# Fitting a minibinder to succinyl-CoA--3-ketoacid-CoA transferase

A glutamate sits in a loop of succinyl-CoA--3-ketoacid-CoA transferase, bringing negative charge to the border of a largely hydrophobic site. Our starting minibinder, 63 residues long, lays its first helix across that site and pairs a strand with the target's first strand.

The target sequence: MDVIVMGALQVNGRGDYAGWSNPARGLDLVGNIGGSMDLCAGAKKLFITMEHTTNDGQPKIVNELSYPATTKGKVNMIFTDLAVLEVTPQGLLLREVYPGLTPEDIQSVTEPKLIVSPDLTEIEL

The starting binder: MSRKERLEIIFRILLRAVERLARNGVRYIAFYFTEFDEDYDDDEIELINRFEQELERKFRKLA

Predicted structure:
């Protein structure tokens, strides 16, 4: 498998992610998420997709996960409604932003410090 | 902006990413959009499931 694209509850700047920890939905599916952990370990690249913030506006790209990690250190790319980010050894590289937003706008809803790509572009909609 | 509009934006972004991956020689992609990572309603869950299926179909045609 070359690439796996998954949803997540949270991701941090080190490429750790948490999914499937929602208690309202997750108990019966936690047993199924074991397969997701095996797929993530076998994939060449792991991409995460999610809304940039929770419904009440809280960051989902966080300094420290508040749910158990599904995998650690495996996330390569993060795609949100506001931004495209790459996980690098130096940190989170901001590659694309929603049209009209600035890196400062993205940073204001992202906990880890962002590295702005010298090739920063706007997301094509 | 509604939640459905945000999901549609994510879908467009992923579609572009899938097109780039196919062009760059990626042959195998799996999508596991878990409806369970957010507190989505039934309509939003249906939309997410449709996006997953459509992205998978479009990648197969491009790769």
């Amino acid at each position: 498998m070359d690439v796996i694209v998954m949803g997540a509850l949270q991701v941090n700047g080190r490429g750790d992610y948490a999914g499937w920890s929602n208690p309202a939905r997750g108990l019966d599916l936690v047993g199924n998420i074991g397969g997701s952990m095996d797929l993530c370990a076998g994939a060449k690249k792991l991409f995460i997709t999610m809304e940039h913030t929770t419904n009440d506006g809280q960051p989902k790209i966080v300094n420290e996960l508040s749910y158990p990690a599904t995998t650690k250190g495996k996330v390569n790319m993060i795609f949100t409604d506001l931004a495209v980010l790459e996980v690098t050894p130096q940190g989170l590289l901001l590659r694309e932003v929603y049209p009209g937003l600035t890196p400062e706008d993205i940073q204001s809803v992202t906990e880890p410090k962002l590295i702005v790509s010298p090739d920063l572009t706007e997301i094509e909609l | 902006m509604s939640r459905k509009e945000r999901l549609e934006i994510i879908f467009r972004i992923l579609l572009r990413a899938v097109e780039r991956l196919a062009r760059n020689g990626v042959r195998y992609i799996a999508f596991y959009f878990t409806e369970f990572d957010e507190d989505y309603d039934d309509d939003e869950i249906e939309l997410i499931n449709r996006f997953e299926q459509e992205l998978e179909r479009k990648f197969r045609k491009l790769a």

All structures and binding effects here come from computation, with nothing measured. Substitutions are always in the binder, and each variant is built on and compared with the incumbent, the best design so far.

## Helix 2 and the loop before the strand

Phe36, in helix 2, only grazes the target's Leu9 and Trp20. Does Phe36Met help, hurt or do neither? Neither, by prediction. Methionine settles against the target's Gly7, Thr49 and Met50, but the binder's Asp37 nears the like-charged target Glu51, perhaps cancelling any gain.

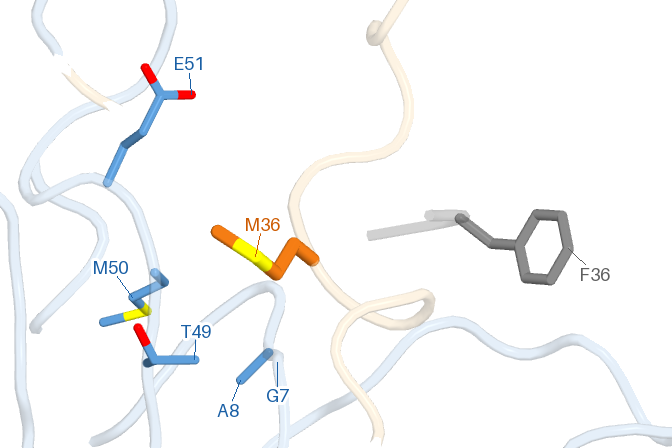
Phe36Met near Gly7, Thr49 and Met50, with the old binder overlaid on the new pose; in close-ups the old side chain is gray, the new one orange and target residues blue. Each close-up shows one of several predicted models, with close polar atoms joined by dashes; the text counts only contacts that most of the models share.

Arg27, in a loop, makes a backbone hydrogen bond with the target's Asp2. Does Arg27Lys push affinity up or down? Neither direction, the prediction suggests. Lysine keeps both the bond and the positive charge, so the incumbent stays.

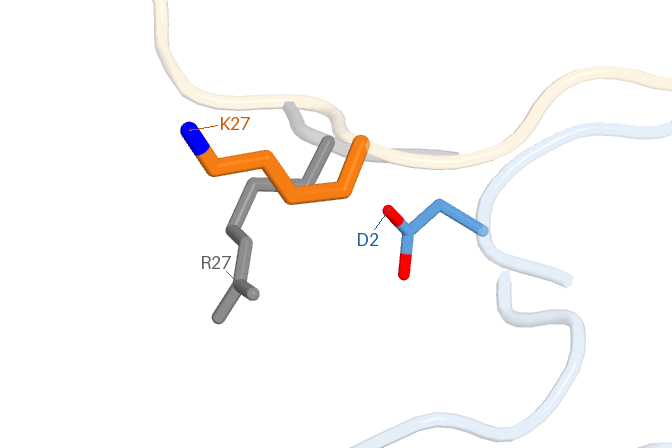
Arg27Lys beside the target's Asp2.

## The start of helix 1

Arg3 forms a salt bridge with the target's Glu51 and touches its Asn55, while Ile9 rests on its Asp81 and Tyr98. Would Arg3Gln with Ile9Leu make a stronger or weaker candidate? Far weaker, as modelled. Glutamine trades the bridge for a hydrogen bond, leucine also reaches the target's Leu125, and the binder's Ile13 leaves the target's Phe79. The helix may sit less well, but either substitution could be responsible.

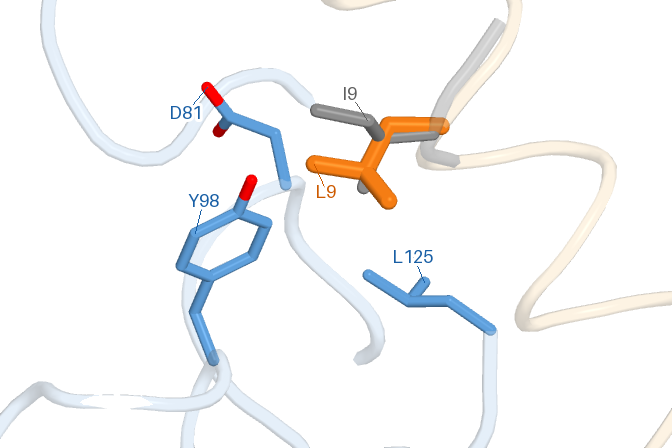
Ile9Leu with the target's Asp81, Tyr98 and Leu125.

Ile10 nestles against the target's Glu51, Thr80 and Asp81. How would you rate Ile10Tyr? It is predicted to hurt badly. No reliable pose emerges, probably because the ring is too large for this space.

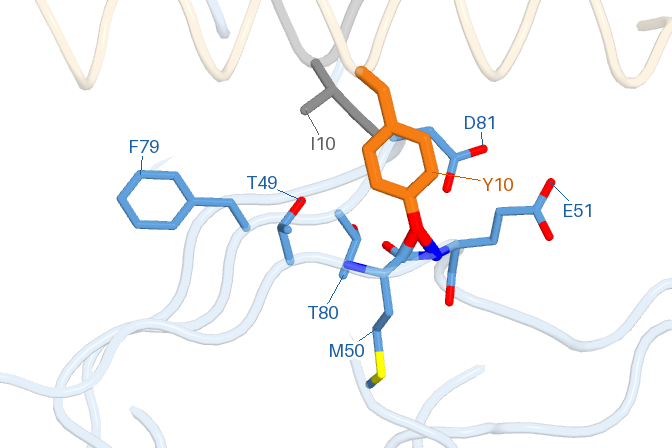
Ile10Tyr among the target's Glu51, Thr80 and Asp81.

## The paired strand and helix 2

Tyr28 and Ala30 make backbone hydrogen bonds along the target's first strand. Both touch its Met1, and Tyr28 also its Asp2. Do Tyr28Arg and Ala30Leu move affinity up or down? Up, by prediction, giving a new incumbent. The pairing survives, and leucine reaches the target's Ile4 and Leu39, while the binder's Tyr32 leaves Ile4. Positive charge near Asp2 or the added packing could contribute, but the two arrive together.

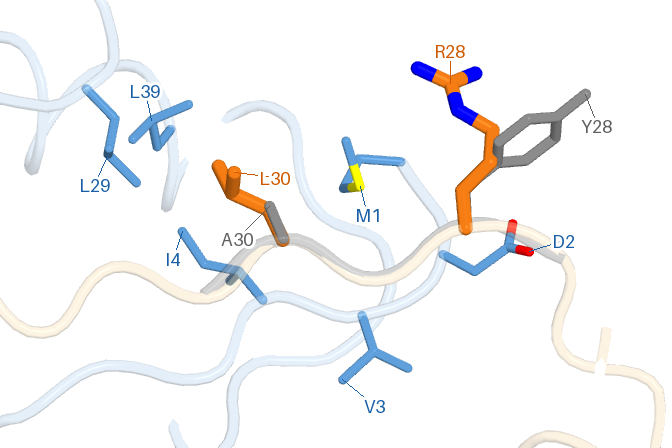
Tyr28Arg and Ala30Leu along the target's Met1 to Ile4, with Leu39.

Glu38, in helix 2, forms a salt bridge with the target's Lys60 but lies near its Glu51. Would Glu38Gln be stronger or weaker? It looks equivalent in the model. Glutamine merely brushes the target around Trp20 and Arg25, and losing an attraction along with a repulsion may balance out.

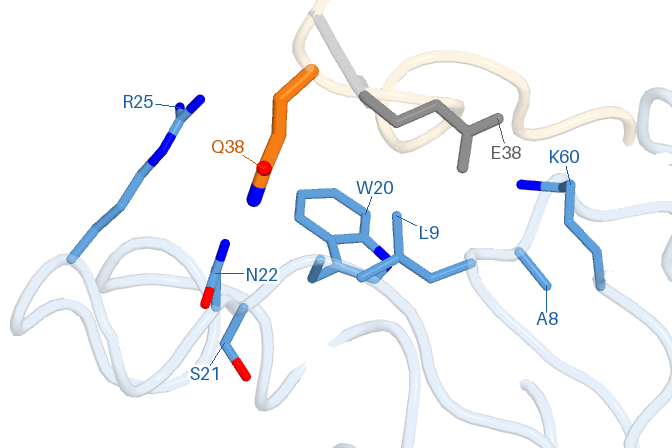
Glu38Gln with the target's Trp20, Arg25 and Lys60.

Asp37 has only glancing contact with the target's Leu9, Asn22 and Arg25. Does Asp37Tyr help or hurt? It helps in the prediction and is carried forward. Tyrosine only skims the target's Leu29, so its own contacts explain little. Elsewhere, the binder's Ile10 and Phe33 gain the target's Met50 and Met6 respectively, and Glu38 leaves both charged neighbours, suggesting an indirect effect.

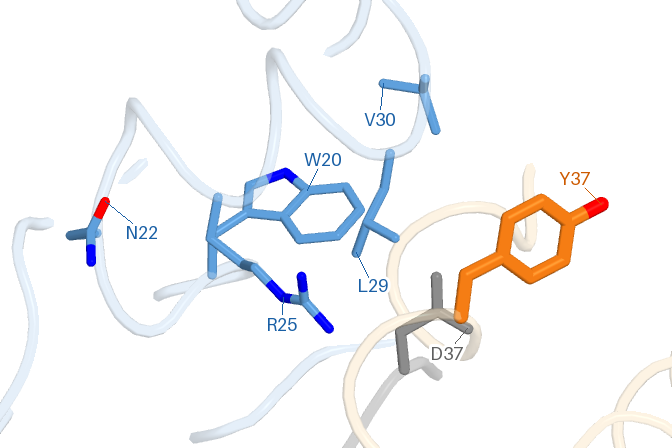
Asp37Tyr near the target's Asn22, Arg25 and Leu29.

## The face of helix 1 and the strand beside it

Arg6 forms salt bridges with the target's Glu51 and Asp81, and Leu14 lies on its Thr49 and Phe79. Which way do Arg6Asn and Leu14Arg take affinity? Sharply down, by prediction. The pose shifts, asparagine loses the bridges, and the new arginine hydrogen-bonds to Thr49 without covering Phe79. Removing charge from an acidic patch and adding it to a greasy one are both plausible causes.

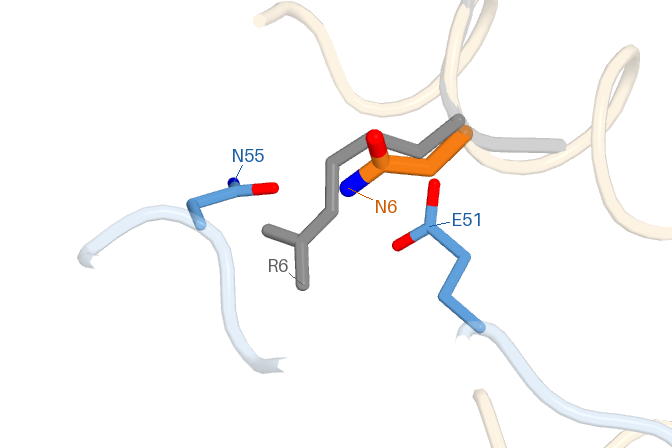
Arg6Asn near the target's Glu51 and Asn55, with the old binder overlaid on the new pose.

Ala17 touches the target's Phe79. Tyr32 pairs with the backbone of its Val5 and leans on its Met6, Ser36 and Leu39. Would Ala17Leu with Tyr32Asp be stronger or weaker? Stronger, as modelled, and both enter the incumbent. Leucine spans the target's Phe47 and Phe79, while aspartate keeps only the backbone bond. Fuller cover of the aromatic patch is a likely reason, though neither substitution is tested alone.

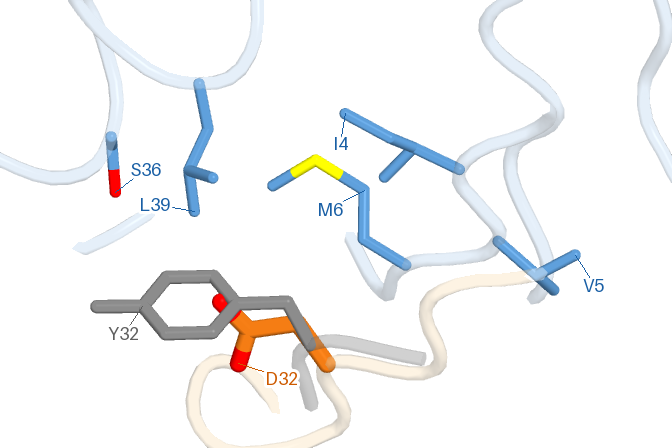
Tyr32Asp with the target's Val5, Met6, Ser36 and Leu39.

Arg28 now forms a salt bridge with the target's Asp2, and Leu30 touches its Ile4. How would you rate Arg28Lys with Leu30Thr? Neutral, by prediction. The bridge and the Ile4 contact go, but the backbone bonds stay and may matter more. The binder's Arg6 also regains bonds to the target's Thr53 and Asp81.

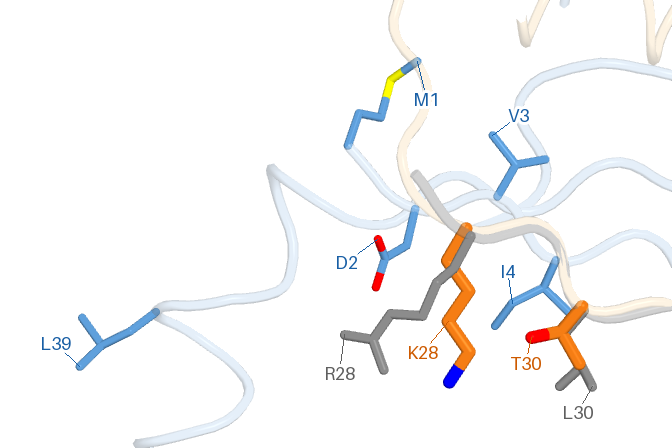
Arg28Lys and Leu30Thr beside the target's Asp2, Val3 and Ile4.

Ile29 makes scant contact with the target's Val3 and Val5. Does Ile29Ala send affinity up or down? The model shows no real movement. Alanine still grazes Val3, and although the binder's Leu21 loses the target's Phe47, this side chain seems to contribute little.

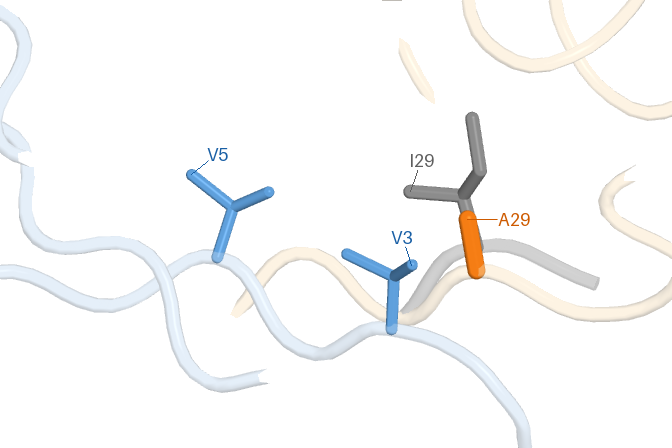
Ile29Ala near the target's Val3 and Val5.

Leu30 pairs with the target's Val3 and Val5 and touches its Ile4, while Phe36 now lies on its Gly7, Thr49 and Met50. Would Leu30Gly with Phe36Met be stronger or weaker? About equal, by prediction. Methionine rests on the target's Gly7 and Ala8, and even glycine preserves the pairing, again suggesting that position 30 works mainly through its backbone.

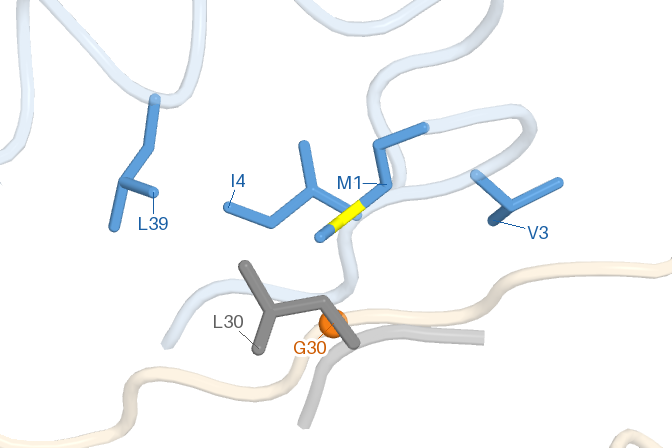
Leu30Gly with the target's Val3, Ile4 and Leu39.

## Along helix 1 and the flanking contacts

Arg20 forms a salt bridge with the target's Glu96. Does Arg20Thr help or hurt? The predicted effect is neutral. Threonine makes no lasting contact, so the bridge is probably worth little, as is common where water competes for the charges.

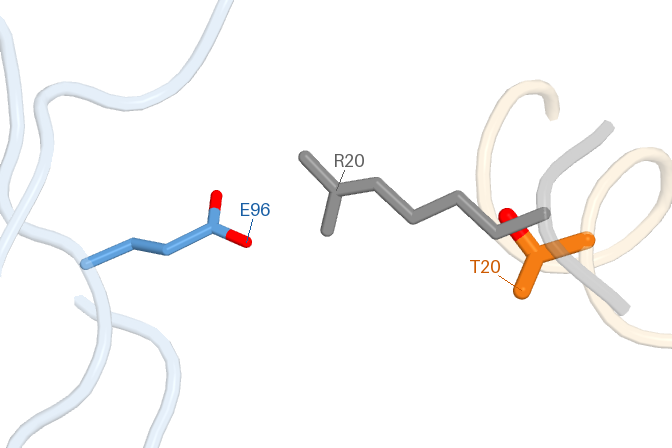
Arg20Thr and the target's Glu96.

Arg3 still bridges to the target's Glu51, and Glu35 lies against its Gly7, Gly19 and Trp20. Do Arg3Asn and Glu35Gln raise or lower affinity? Neither, in the model. Asparagine all but lets go, while glutamine adds the target's Met6 and moves its hydrogen bond from the Trp20 backbone to Gly7. Losing the Arg3 bridge is tolerated here, which casts some suspicion on Ile9Leu in the earlier pair, though the backgrounds differ.

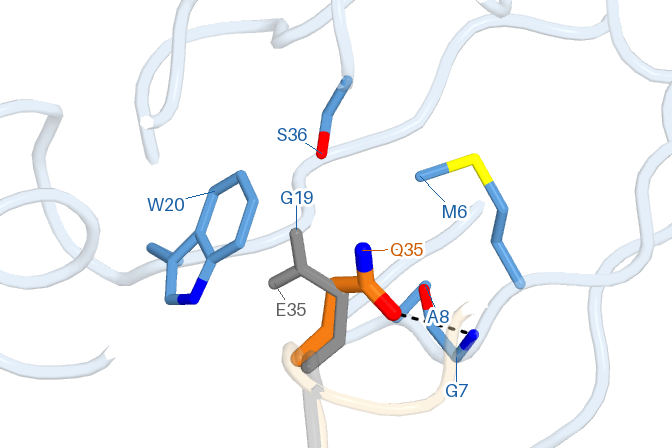
Glu35Gln among the target's Met6, Gly7, Gly19 and Trp20.

Arg16 rests on the target's Glu124, and Leu21 on its Val3 and Phe47. Would Arg16Lys with Leu21Pro be stronger or weaker? Much weaker, by prediction. Lysine keeps its contact, but proline has no steady partner, and the binder's Leu17 loses the target's Phe79. Proline, which disrupts helices, is the likelier cause, though it is not isolated.

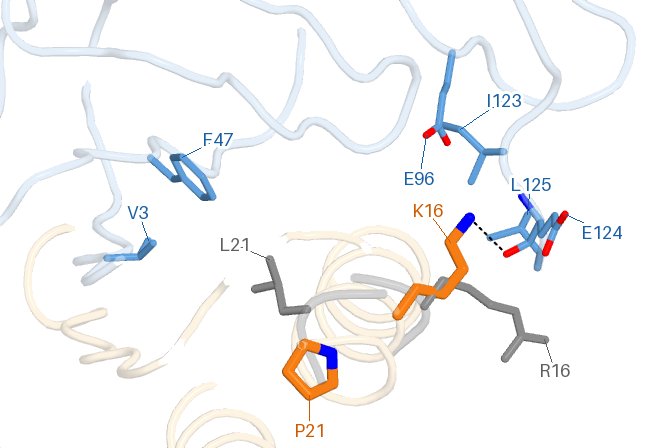
Arg16Lys and Leu21Pro with the target's Val3, Phe47 and Glu124.

Ile10 sits against the target's Glu51 and Asp81, and Arg27 pairs with the backbone of its Met1. How would you rate Ile10Thr with Arg27Lys? The pair is predicted to hurt. Lysine keeps the bond, while threonine hardly reaches the surface. Since Arg27Lys alone was neutral earlier, the smaller, more polar residue at position 10 is probably responsible.

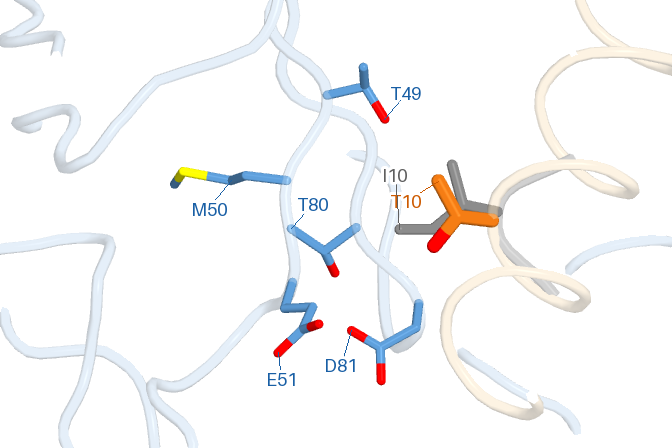
Ile10Thr near the target's Thr49, Thr80 and Asp81.

## The whole interface

The best design carries Ala17Leu, Tyr28Arg, Ala30Leu, Tyr32Asp and Asp37Tyr. It is predicted to bind far better than the start, with a confidently modelled interface.

Its sequence: MSRKERLEIIFRILLRLVERLARNGVRRILFDFTEFYEDYDDDEIELINRFEQELERKFRKLA

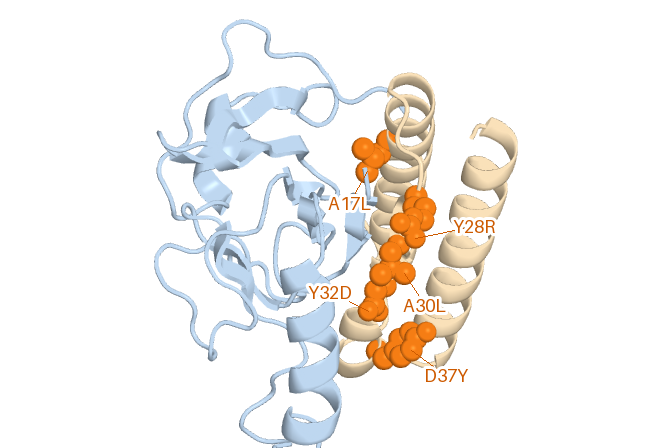
The final complex, with the target pale blue, the binder pale orange and side chains that differ from the start as orange spheres.

The predictions favor an unbroken helix presenting aliphatic side chains at binder positions 9, 10, 13, 14, 17 and 21, over a surface centred on the target's Phe47, Thr49 and Phe79. Position 10 appears to need isoleucine's size and greasiness. Arg6 is worth keeping near the target's Glu51 and Asp81, whereas the salt bridges from Arg3 and Arg20 look optional.

They also favor backbone pairing from binder positions 27 to 32 with the target's Met1 to Val5, where side chains have considerable freedom, and tyrosine over aspartate at 37. Avoid a bulky ring or small polar residue at 10. Arginine at 14, proline at 21 and leucine at 9 deserve caution too, although each was seen only alongside another substitution.